# Side-chain swaps in a nanobody against an NlpC/P60 domain-containing protein

The target was an NlpC/P60 domain-containing protein from Geobacillus stearothermophilus, possibly a single domain of it.

Target sequence: MAGGTADVREAKQQVSAADSAATESSASLADRIIDIAEKYLGARYLYGASPSRTDVFDCSSFTMRVFGEAGISLPRTSIAQAQAGRTVSFGQLQKGDLVFFDTDSNGTINHVGIYAGNGQMINATVSLGVTYSSLTSSYWKTRFVKAVRVLN

Starting nanobody, numbered sequentially along the chain: QVQLQESGGGLVQAGGSLRLSCAASGGTGTILVMAWFRQAPGKAREFAAGILIVRGTTDYEDSVKGRFTISRDNAKNTMYLQMNSLKPEDTAVYYCAAAVYVRSLTVRPESDYGYWGKGTQVTVSS

The two are predicted to dock like this:
């Protein structure tokens, strides 16, 4: 069976400290992603916001910015982001997972947020800007499409 | 629709203790912040204590720090305010408040809260 598997973990070496490269754990990285996301709470929504802006976001530019600050490149759109990691079920969500929605009921993903644990996410919404939202609310639960994990 | 009901108020002598409860119902799994506000006779309503549920962090108005403790029982969707070493100046109507969205990590601004109980009277006699 041909199976070249790459080690998804990559160590970074610091010569002066003689430290073995400490790969940040998935849990530590997830906490950092949530901390970064919280810096943007209250930022207003602008559809099509440039990825270079930090004062306004759309849903996928927000996730792109937050993950980018943690060293993880995400594609620009929510549809493309839904392809950027491994699919996880709603029941297996972990902090840092991306969660995707169809808010127009047309069969197409059009919204993304960052799962923050305990049934909660941080997402950029039209009416409230960047906010915590509950996935257990009727609105978000019925519009959920899939989740992906981009962290190990 | 979130609904909040306070209980546990009453008359107590100075130096005594009371425990206030705020029972939440209707959409309770969506509550992300809860707080106690109080309104003393002839004064504006003011923040007393709050809990940011998403982080488990608490904040207290300076005059109640060390005497009041806010806590939450997640299984019962109930917030508590343990009030120890009560003083006559703690006499007020105490209101429970809740929010279902979080747009900042602060818990003090009254305007952040969309849901309110009817209040419970606390009277501390000297």
């Amino acid at each position: 069976m041909a199976g070249g598997t790459a080690d998804v973990r990559e160590a970074k070496q610091q010569v002066s400290a003689a430290d073995s490269a400490a790969t940040e754990s998935s849990a530590s990285l997830a906490d950092r992603i949530i901390d970064i996301a919280e810096k943007y709470l209250g930022a207003r929504y602008l559809y099509g916001a440039s990825p270079s802006r930090t004062d306004v976001f759309d849903c996928s530019s927000f996730t792109m910015r937050v993950f980018g600050e943690a060293g993880i490149s995400l594609p620009r759109t929510s549809i493309a982001q839904a392809q950027a990691g491994r699919t996880v079920s709603f029941g297996q969500l972990q902090k840092g997972d991306l969660v995707f929605f169809d808010t127009d009921s047309n069969g197409t993903i059009n919204h993304v947020g960052i799962y923050a644990g305990n049934g909660q996410m941080i997402n950029a919404t039209v009416s409230l800007g960047v906010t915590y939202s509950s996935l257990t609310s009727s609105y978000w639960k019925t519009r959920f499409v899939k989740a992906v994990r981009v962290l190990n | 629709q979130v609904q909040l009901q306070e209980s546990g108020g009453g008359l107590v002598q100075a130096g005594g203790s009371l425990r206030l409860s705020c029972a939440a119902s209707g959409g309770t799994g969506t509550i992300l912040v809860m707080a106690w506000f109080r309104q003393a006779p002839g004064k504006a309503r003011e923040f007393a204590a709050g809990i940011l549920i998403v982080r488990g962090t608490t904040d207290y108005e300076d005059s109640v720090k060390g005497r009041f403790t806010i806590s939450r029982d997640n299984a019962k969707n109930t917030m508590y305010l343990q009030m120890n070493s009560l003083k006559p100046e703690d006499t007020a109507v105490y209101y429970c408040a809740a929010a279902v969205y979080v747009r900042s990590l602060t818990v003090r601004p009254e305007s952040d809260y969309g849901y309110w109980g009817k209040g419970t009277q606390v009277t501390v006699s000297s």

Nothing was measured in a lab: every structure and every ranking came from a computed prediction of the interface.

## G29N and R55L

The design with G29N and R55L ranked far worse than the starting nanobody, the first baseline. Binder Arg55, in CDR2, had formed salt bridges with Asp35 and Glu38 on a target helix, while Gly29, in CDR1, only grazed target Ser134 and Thr136. No reliable pose emerged. Leucine cannot pair with acidic residues, a plausible cost, although G29N may have contributed.

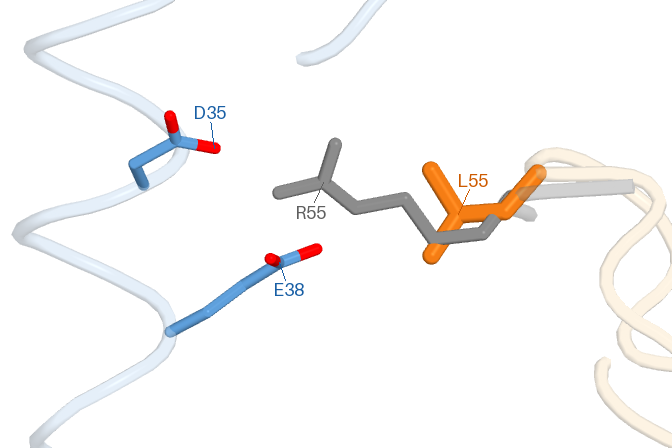
R55L laid onto the baseline pose near target Asp35 and Glu38, with the old side chain gray, the new one orange and target residues blue. Each close-up shows one of several predicted models, with close polar atoms joined by dashes; a bond that most other predictions lack is treated as absent in the text.

## V102I, S104F and L105M

Three CDR3 swaps, V102I, S104F and L105M, ranked far worse and left the binding mode uncertain. Binder Val102 had made backbone hydrogen bonds to the target strand at Thr131 and Tyr132. Ser104 had brushed target Leu41, and Leu105 had packed against Glu38 and Leu41. Larger or longer side chains may have crowded this stretch.

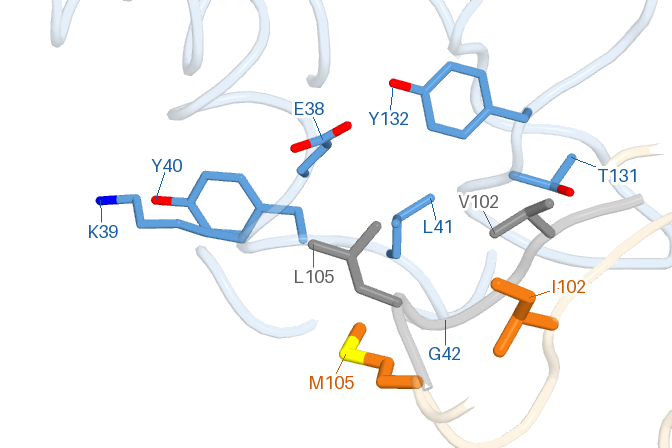
V102I and L105M laid onto the baseline pose near target Glu38, Leu41, Thr131 and Tyr132.

## R55A and V102N

Combining R55A with V102N ranked worse, with no dependable pose. Alanine removed the binder's charge facing target Asp35 and Glu38, and asparagine put a polar amide where valine had met the ring of target Tyr132. Either could account for the drop.

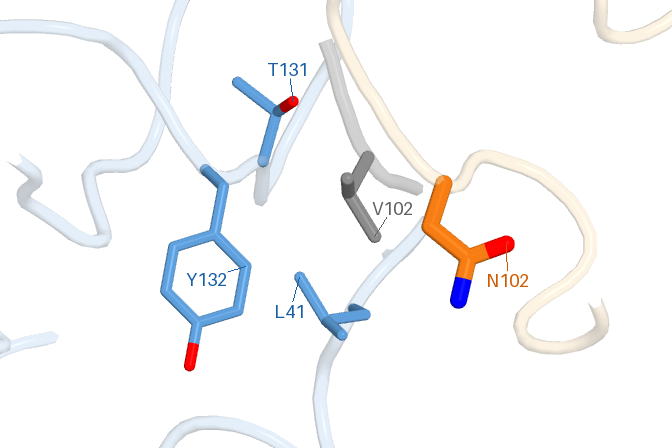
V102N laid onto the baseline pose near target Leu41, Thr131 and Tyr132.

## R55W and Y101F

R55W with Y101F ranked far worse, and the model could not place the binder confidently. Tryptophan offered bulk but no charge to the target's acidic helix. Phenylalanine removed only the hydroxyl of binder Tyr101, which had rested on target Leu128, Thr131 and Ser133.

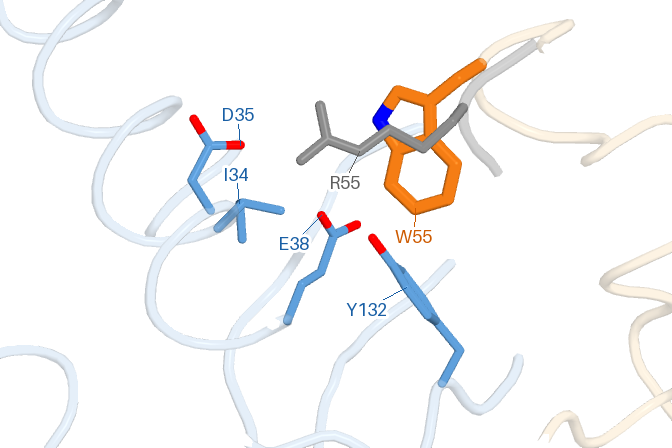
R55W laid onto the baseline pose near target Ile34, Asp35, Glu38 and Tyr132.

## R55N, Y101D and S104N

The R55N, Y101D and S104N design also ranked far worse and lacked a credible pose. Neutral asparagine could not replace the Arg55 salt bridges, and binder Asp101 would bring a charge beside the target's nonpolar Leu128. Every design lacking Arg55 had fallen, suggesting that its charge mattered, though it was never swapped alone.

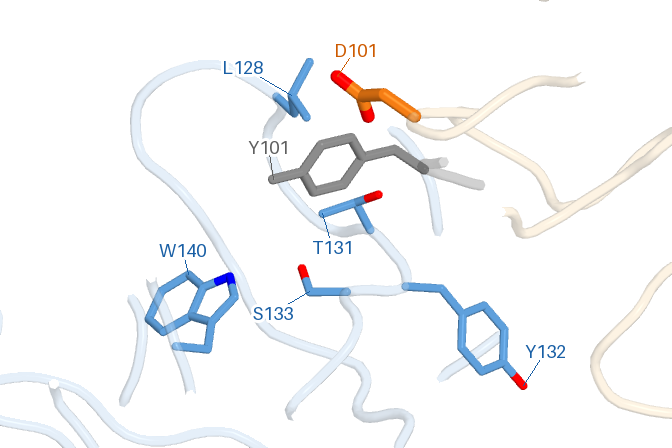
Y101D laid onto the baseline pose near target Leu128, Thr131 and Ser133.

## Y101F and L105D

Pairing Y101F with L105D ranked far worse, again without a settled pose. Binder Arg55 remained, so it was not sufficient by itself. Aspartate at binder position 105 would likely repel target Glu38 and give up nonpolar contact with Leu41, though the effect of Y101F could not be separated.

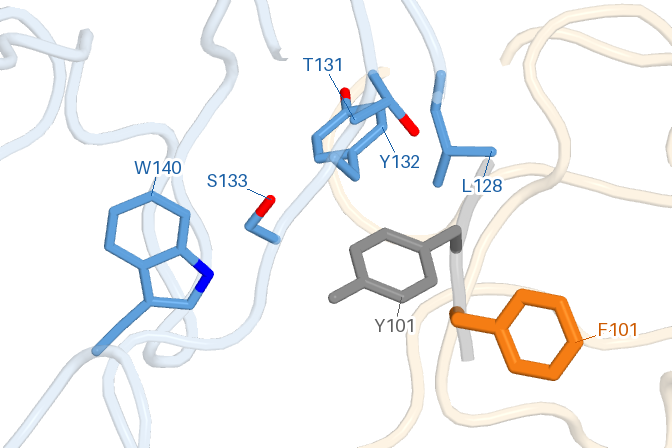
Y101F near target Leu128, Thr131 and Ser133.

## T30S, V54A and T57R

The design carrying T30S, V54A and T57R ranked better. In CDR2, Arg57 formed a salt bridge with target Glu38, where threonine had made no stable contact. Binder Ala54 kept valine's packing on target Gln120 and Tyr132 and added backbone hydrogen bonds to Asn118 and Gln120, perhaps because a smaller side chain let the loop approach. In CDR1, Ser30 touched target Ser134 and Ser137 more lightly than threonine had.

Elsewhere, binder Ile31 gained a backbone hydrogen bond to target Gln120, Leu32 reached Ser134, and Leu52 reached Tyr132. No single swap could be credited, and all three entered the baseline.

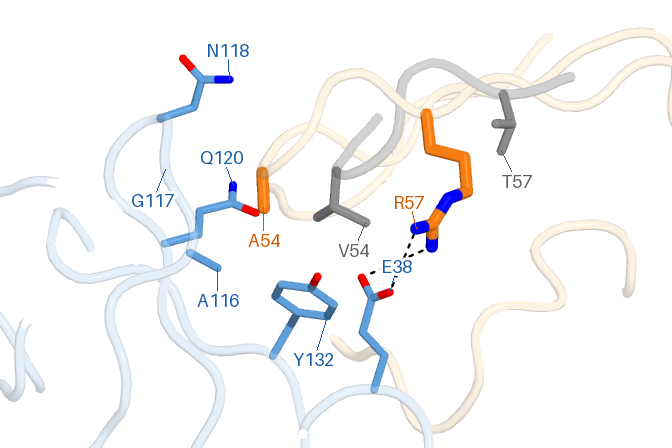
V54A and T57R near target Glu38, Asn118, Gln120 and Tyr132.

## G56R and V102T

With G56R and V102T, the design ranked worse. Binder Gly56 had made no lasting contact, and arginine only skimmed target Asn118. Thr102 retained valine's backbone hydrogen bond to target Thr131 and its packing on Tyr132, so the contacts did not explain the decline.

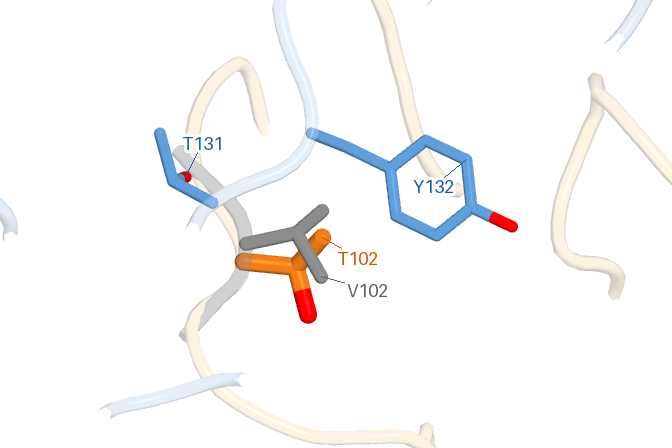
V102T beside target Thr131 and Tyr132.

## A54V, G56W and L105W

A54V, G56W and L105W together ranked far worse, and no trustworthy pose was found. All three added bulk, which may have disturbed both the CDR2 backbone bonds to target Asn118 and Gln120 and the CDR3 fit against Glu38 and Leu41.

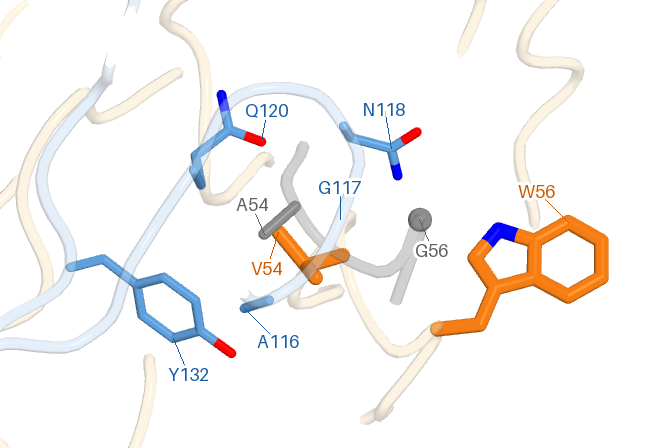
A54V and G56W near target Asn118, Gln120 and Tyr132.

## I31G and A54M

The I31G and A54M design ranked far worse. Binder Met54 packed on target Ala116, Gln120 and Tyr132 but lacked alanine's backbone hydrogen bonds. In CDR1, Gly31 lost isoleucine's bond to target Gln120, Gly29 lost its bonds to Ser134 and Thr136, and Leu32 left Ser134. Added packing, including some from CDR3, apparently did not repay the lost hydrogen bonds.

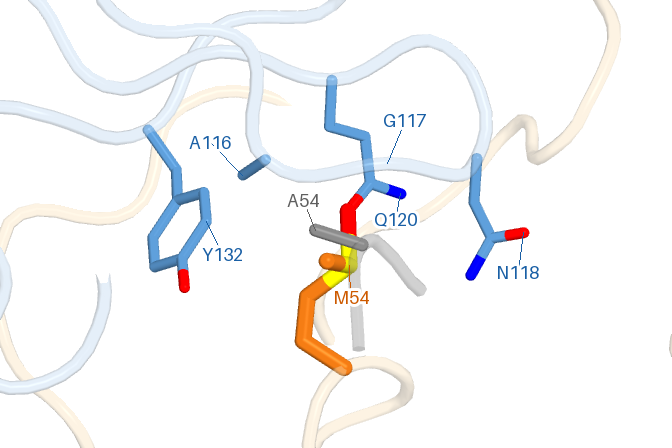
A54M near target Ala116, Asn118, Gln120 and Tyr132.

## I53Q, R103W and L105N

Introducing I53Q, R103W and L105N gave a design that ranked far worse, with its pose unresolved. Binder Ile53 had bonded through its backbone to target Asn118 and packed on Gln120, while Arg103 had paired backbones with Gly42. Such bonds need no particular side chain, but the swaps may have shifted the loops. Polar Asn105 was also a doubtful partner for target Leu41.

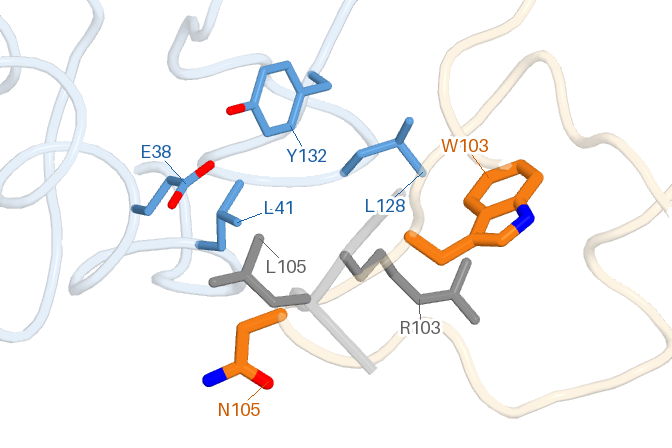
R103W and L105N near target Glu38, Leu41 and Leu128.

## Y101N and V102A

Y101N with V102A ranked far better, and both were carried into the baseline. Binder Asn101 still packed on target Leu128, so that contact did not require a ring. Ala102 kept the bond to target Thr131 and the packing on Tyr132, and regained the backbone pairing with Tyr132 that the previous baseline lacked. The smaller side chains probably let CDR3 lie closer along the strand, although neither was tested alone.

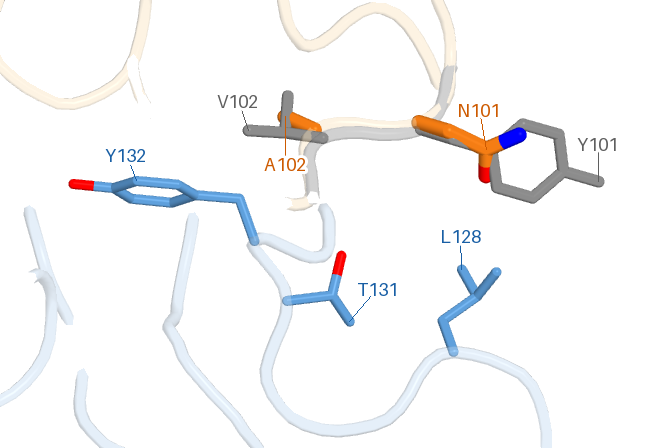
V102A and Y101N near target Leu128, Thr131 and Tyr132.

## R57K and L105S

The R57K and L105S pair ranked far worse. Binder Lys57 preserved the salt bridge with target Glu38, and Ala54 gained packing on Ala116. Ser105 still met target Glu38 but no longer reached Leu41. That lost hydrophobic contact was the likelier cause, though lysine may also have substituted imperfectly for arginine.

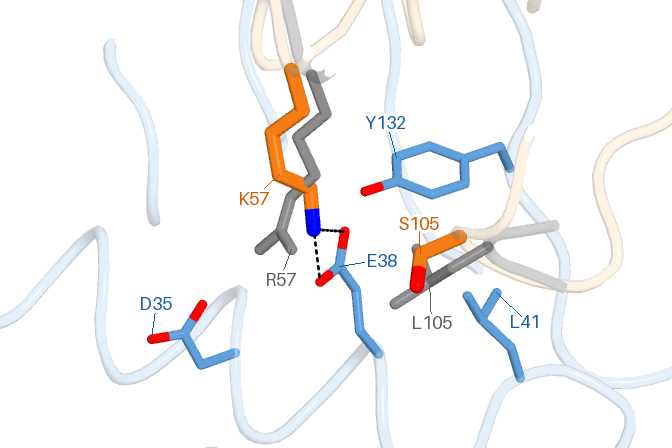
L105S and R57K near target Asp35, Glu38 and Leu41.

## L32G and L105R

Swapping in L32G and L105R ranked far worse. Binder Leu32 had covered target Gln120, Tyr132, Ser133 and Ser134, whereas glycine just grazed Gln120. Arg105 gained a salt bridge with target Glu38 but lost Leu41. Binder Asn101 added a hydrogen bond to the target Tyr132 backbone, while Gly29 and Ile31 lost their bonds to Ser137 and Gln120, and Ile53 stopped packing on Gln120. The extra charge pair did not offset these losses.

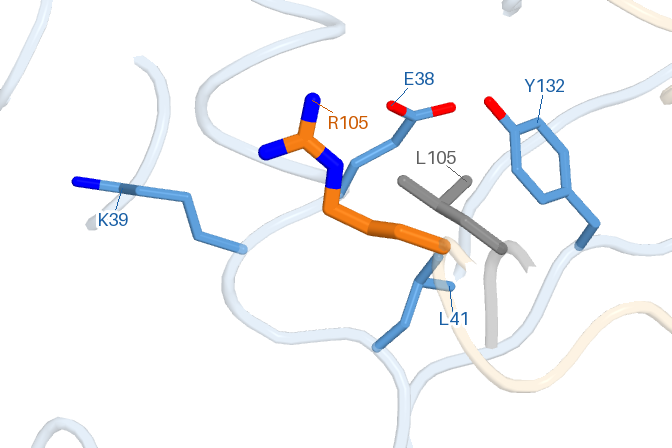
L105R near target Glu38 and Leu41.

## L32G and V100E

L32G combined with V100E ranked better and became the baseline. Binder Gly32 again gave up most of leucine's packing, and Glu100 in CDR3 only brushed target Tyr132, where valine had made no steady contact. The gains were indirect: binder Asn101 hydrogen-bonded to target Ser133 and the Tyr132 backbone, and Ser30 packed on Ser137, although Ala54 lost its bond to Gln120.

Removing leucine may have made room for Asn101, which reached the Tyr132 backbone in both Gly32 designs. The comparison also pointed to L105R as the likely liability in the preceding design.

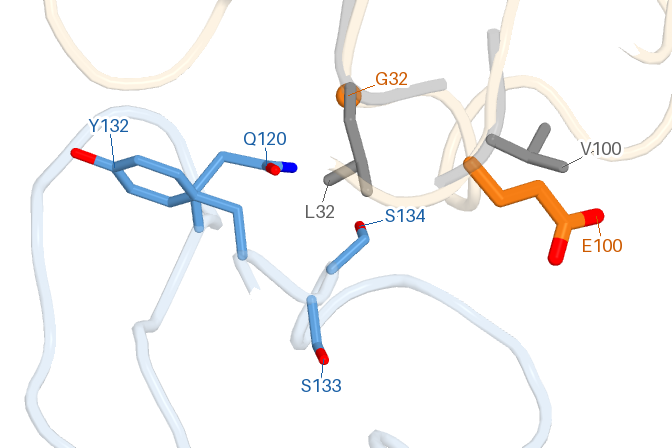
L32G and V100E near target Gln120, Tyr132, Ser133 and Ser134.

## I53A and E100T

The design with I53A and E100T ranked worse. Binder Ala53 kept the backbone bond to target Asn118 and packed on Gln120, but neighboring Ala54 lost its own bond to Asn118. Thr100, like glutamate, touched the target only lightly. A small shift of CDR2 was a possible cause.

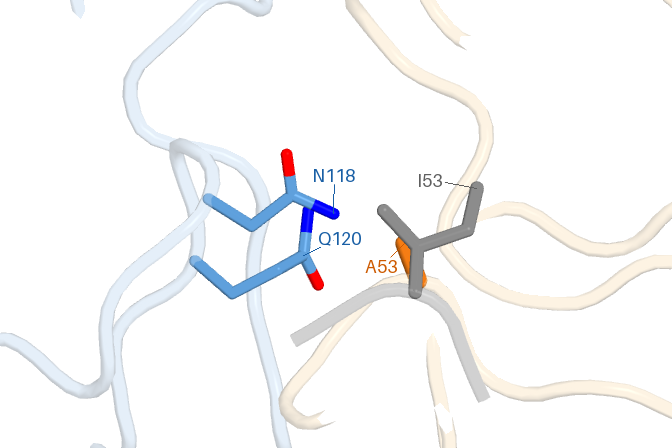
I53A beside target Asn118 and Gln120.

## G29R and A54V

G29R and A54V ranked far worse. Binder Gly29 had made backbone hydrogen bonds to the target loop at Thr136 and Ser137, and arginine kept neither, perhaps because that fit needed glycine's flexibility. Val54 retained its bond to target Asn118 and added packing on Ala116. However, binder Ile53 lost its bond to Asn118, and Arg55 lost a salt bridge with target Asp31.

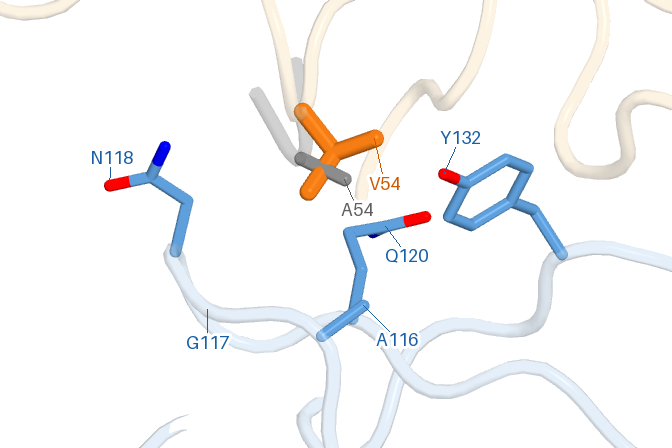
A54V near target Ala116, Asn118, Gln120 and Tyr132.

## What the predictions favor

The best design carried T30S, L32G, V54A, T57R, V100E, Y101N and V102A. It ranked far better than the start, with a confidently predicted interface.

Final sequence: QVQLQESGGGLVQAGGSLRLSCAASGGTGSIGVMAWFRQAPGKAREFAAGILIARGRTDYEDSVKGRFTISRDNAKNTMYLQMNSLKPEDTAVYYCAAAENARSLTVRPESDYGYWGKGTQVTVSS

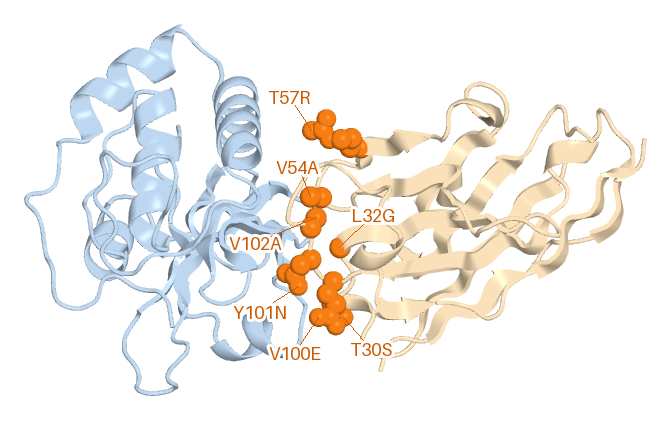
The final complex, with the target pale blue, the binder pale orange and side chains that differ from the start as orange spheres.

Because swaps were made in groups, each preference is an inference. The predictions favored positive charge facing the target's acidic helix, with binder Arg55 pairing with Asp31, Asp35 and Glu38, and Arg57 with Glu38. Beside these, they favored leucine at binder position 105 against target Leu41; every design that replaced it ranked far worse.

Elsewhere they favored small residues and backbone hydrogen bonds: binder Gly29 at target Thr136 and Ser137, Ala54 alongside Ile53 at Asn118, and Ala102 at Thr131 and Tyr132. Binder Asn101 supplied a compact polar group for target Tyr132 and Ser133, possibly helped by Gly32, while Arg103 held target Gly42 and Leu128.

The predictions argued against removing the charge at binder position 55, replacing Leu105, or adding bulk at positions 29, 54, 56 and 102.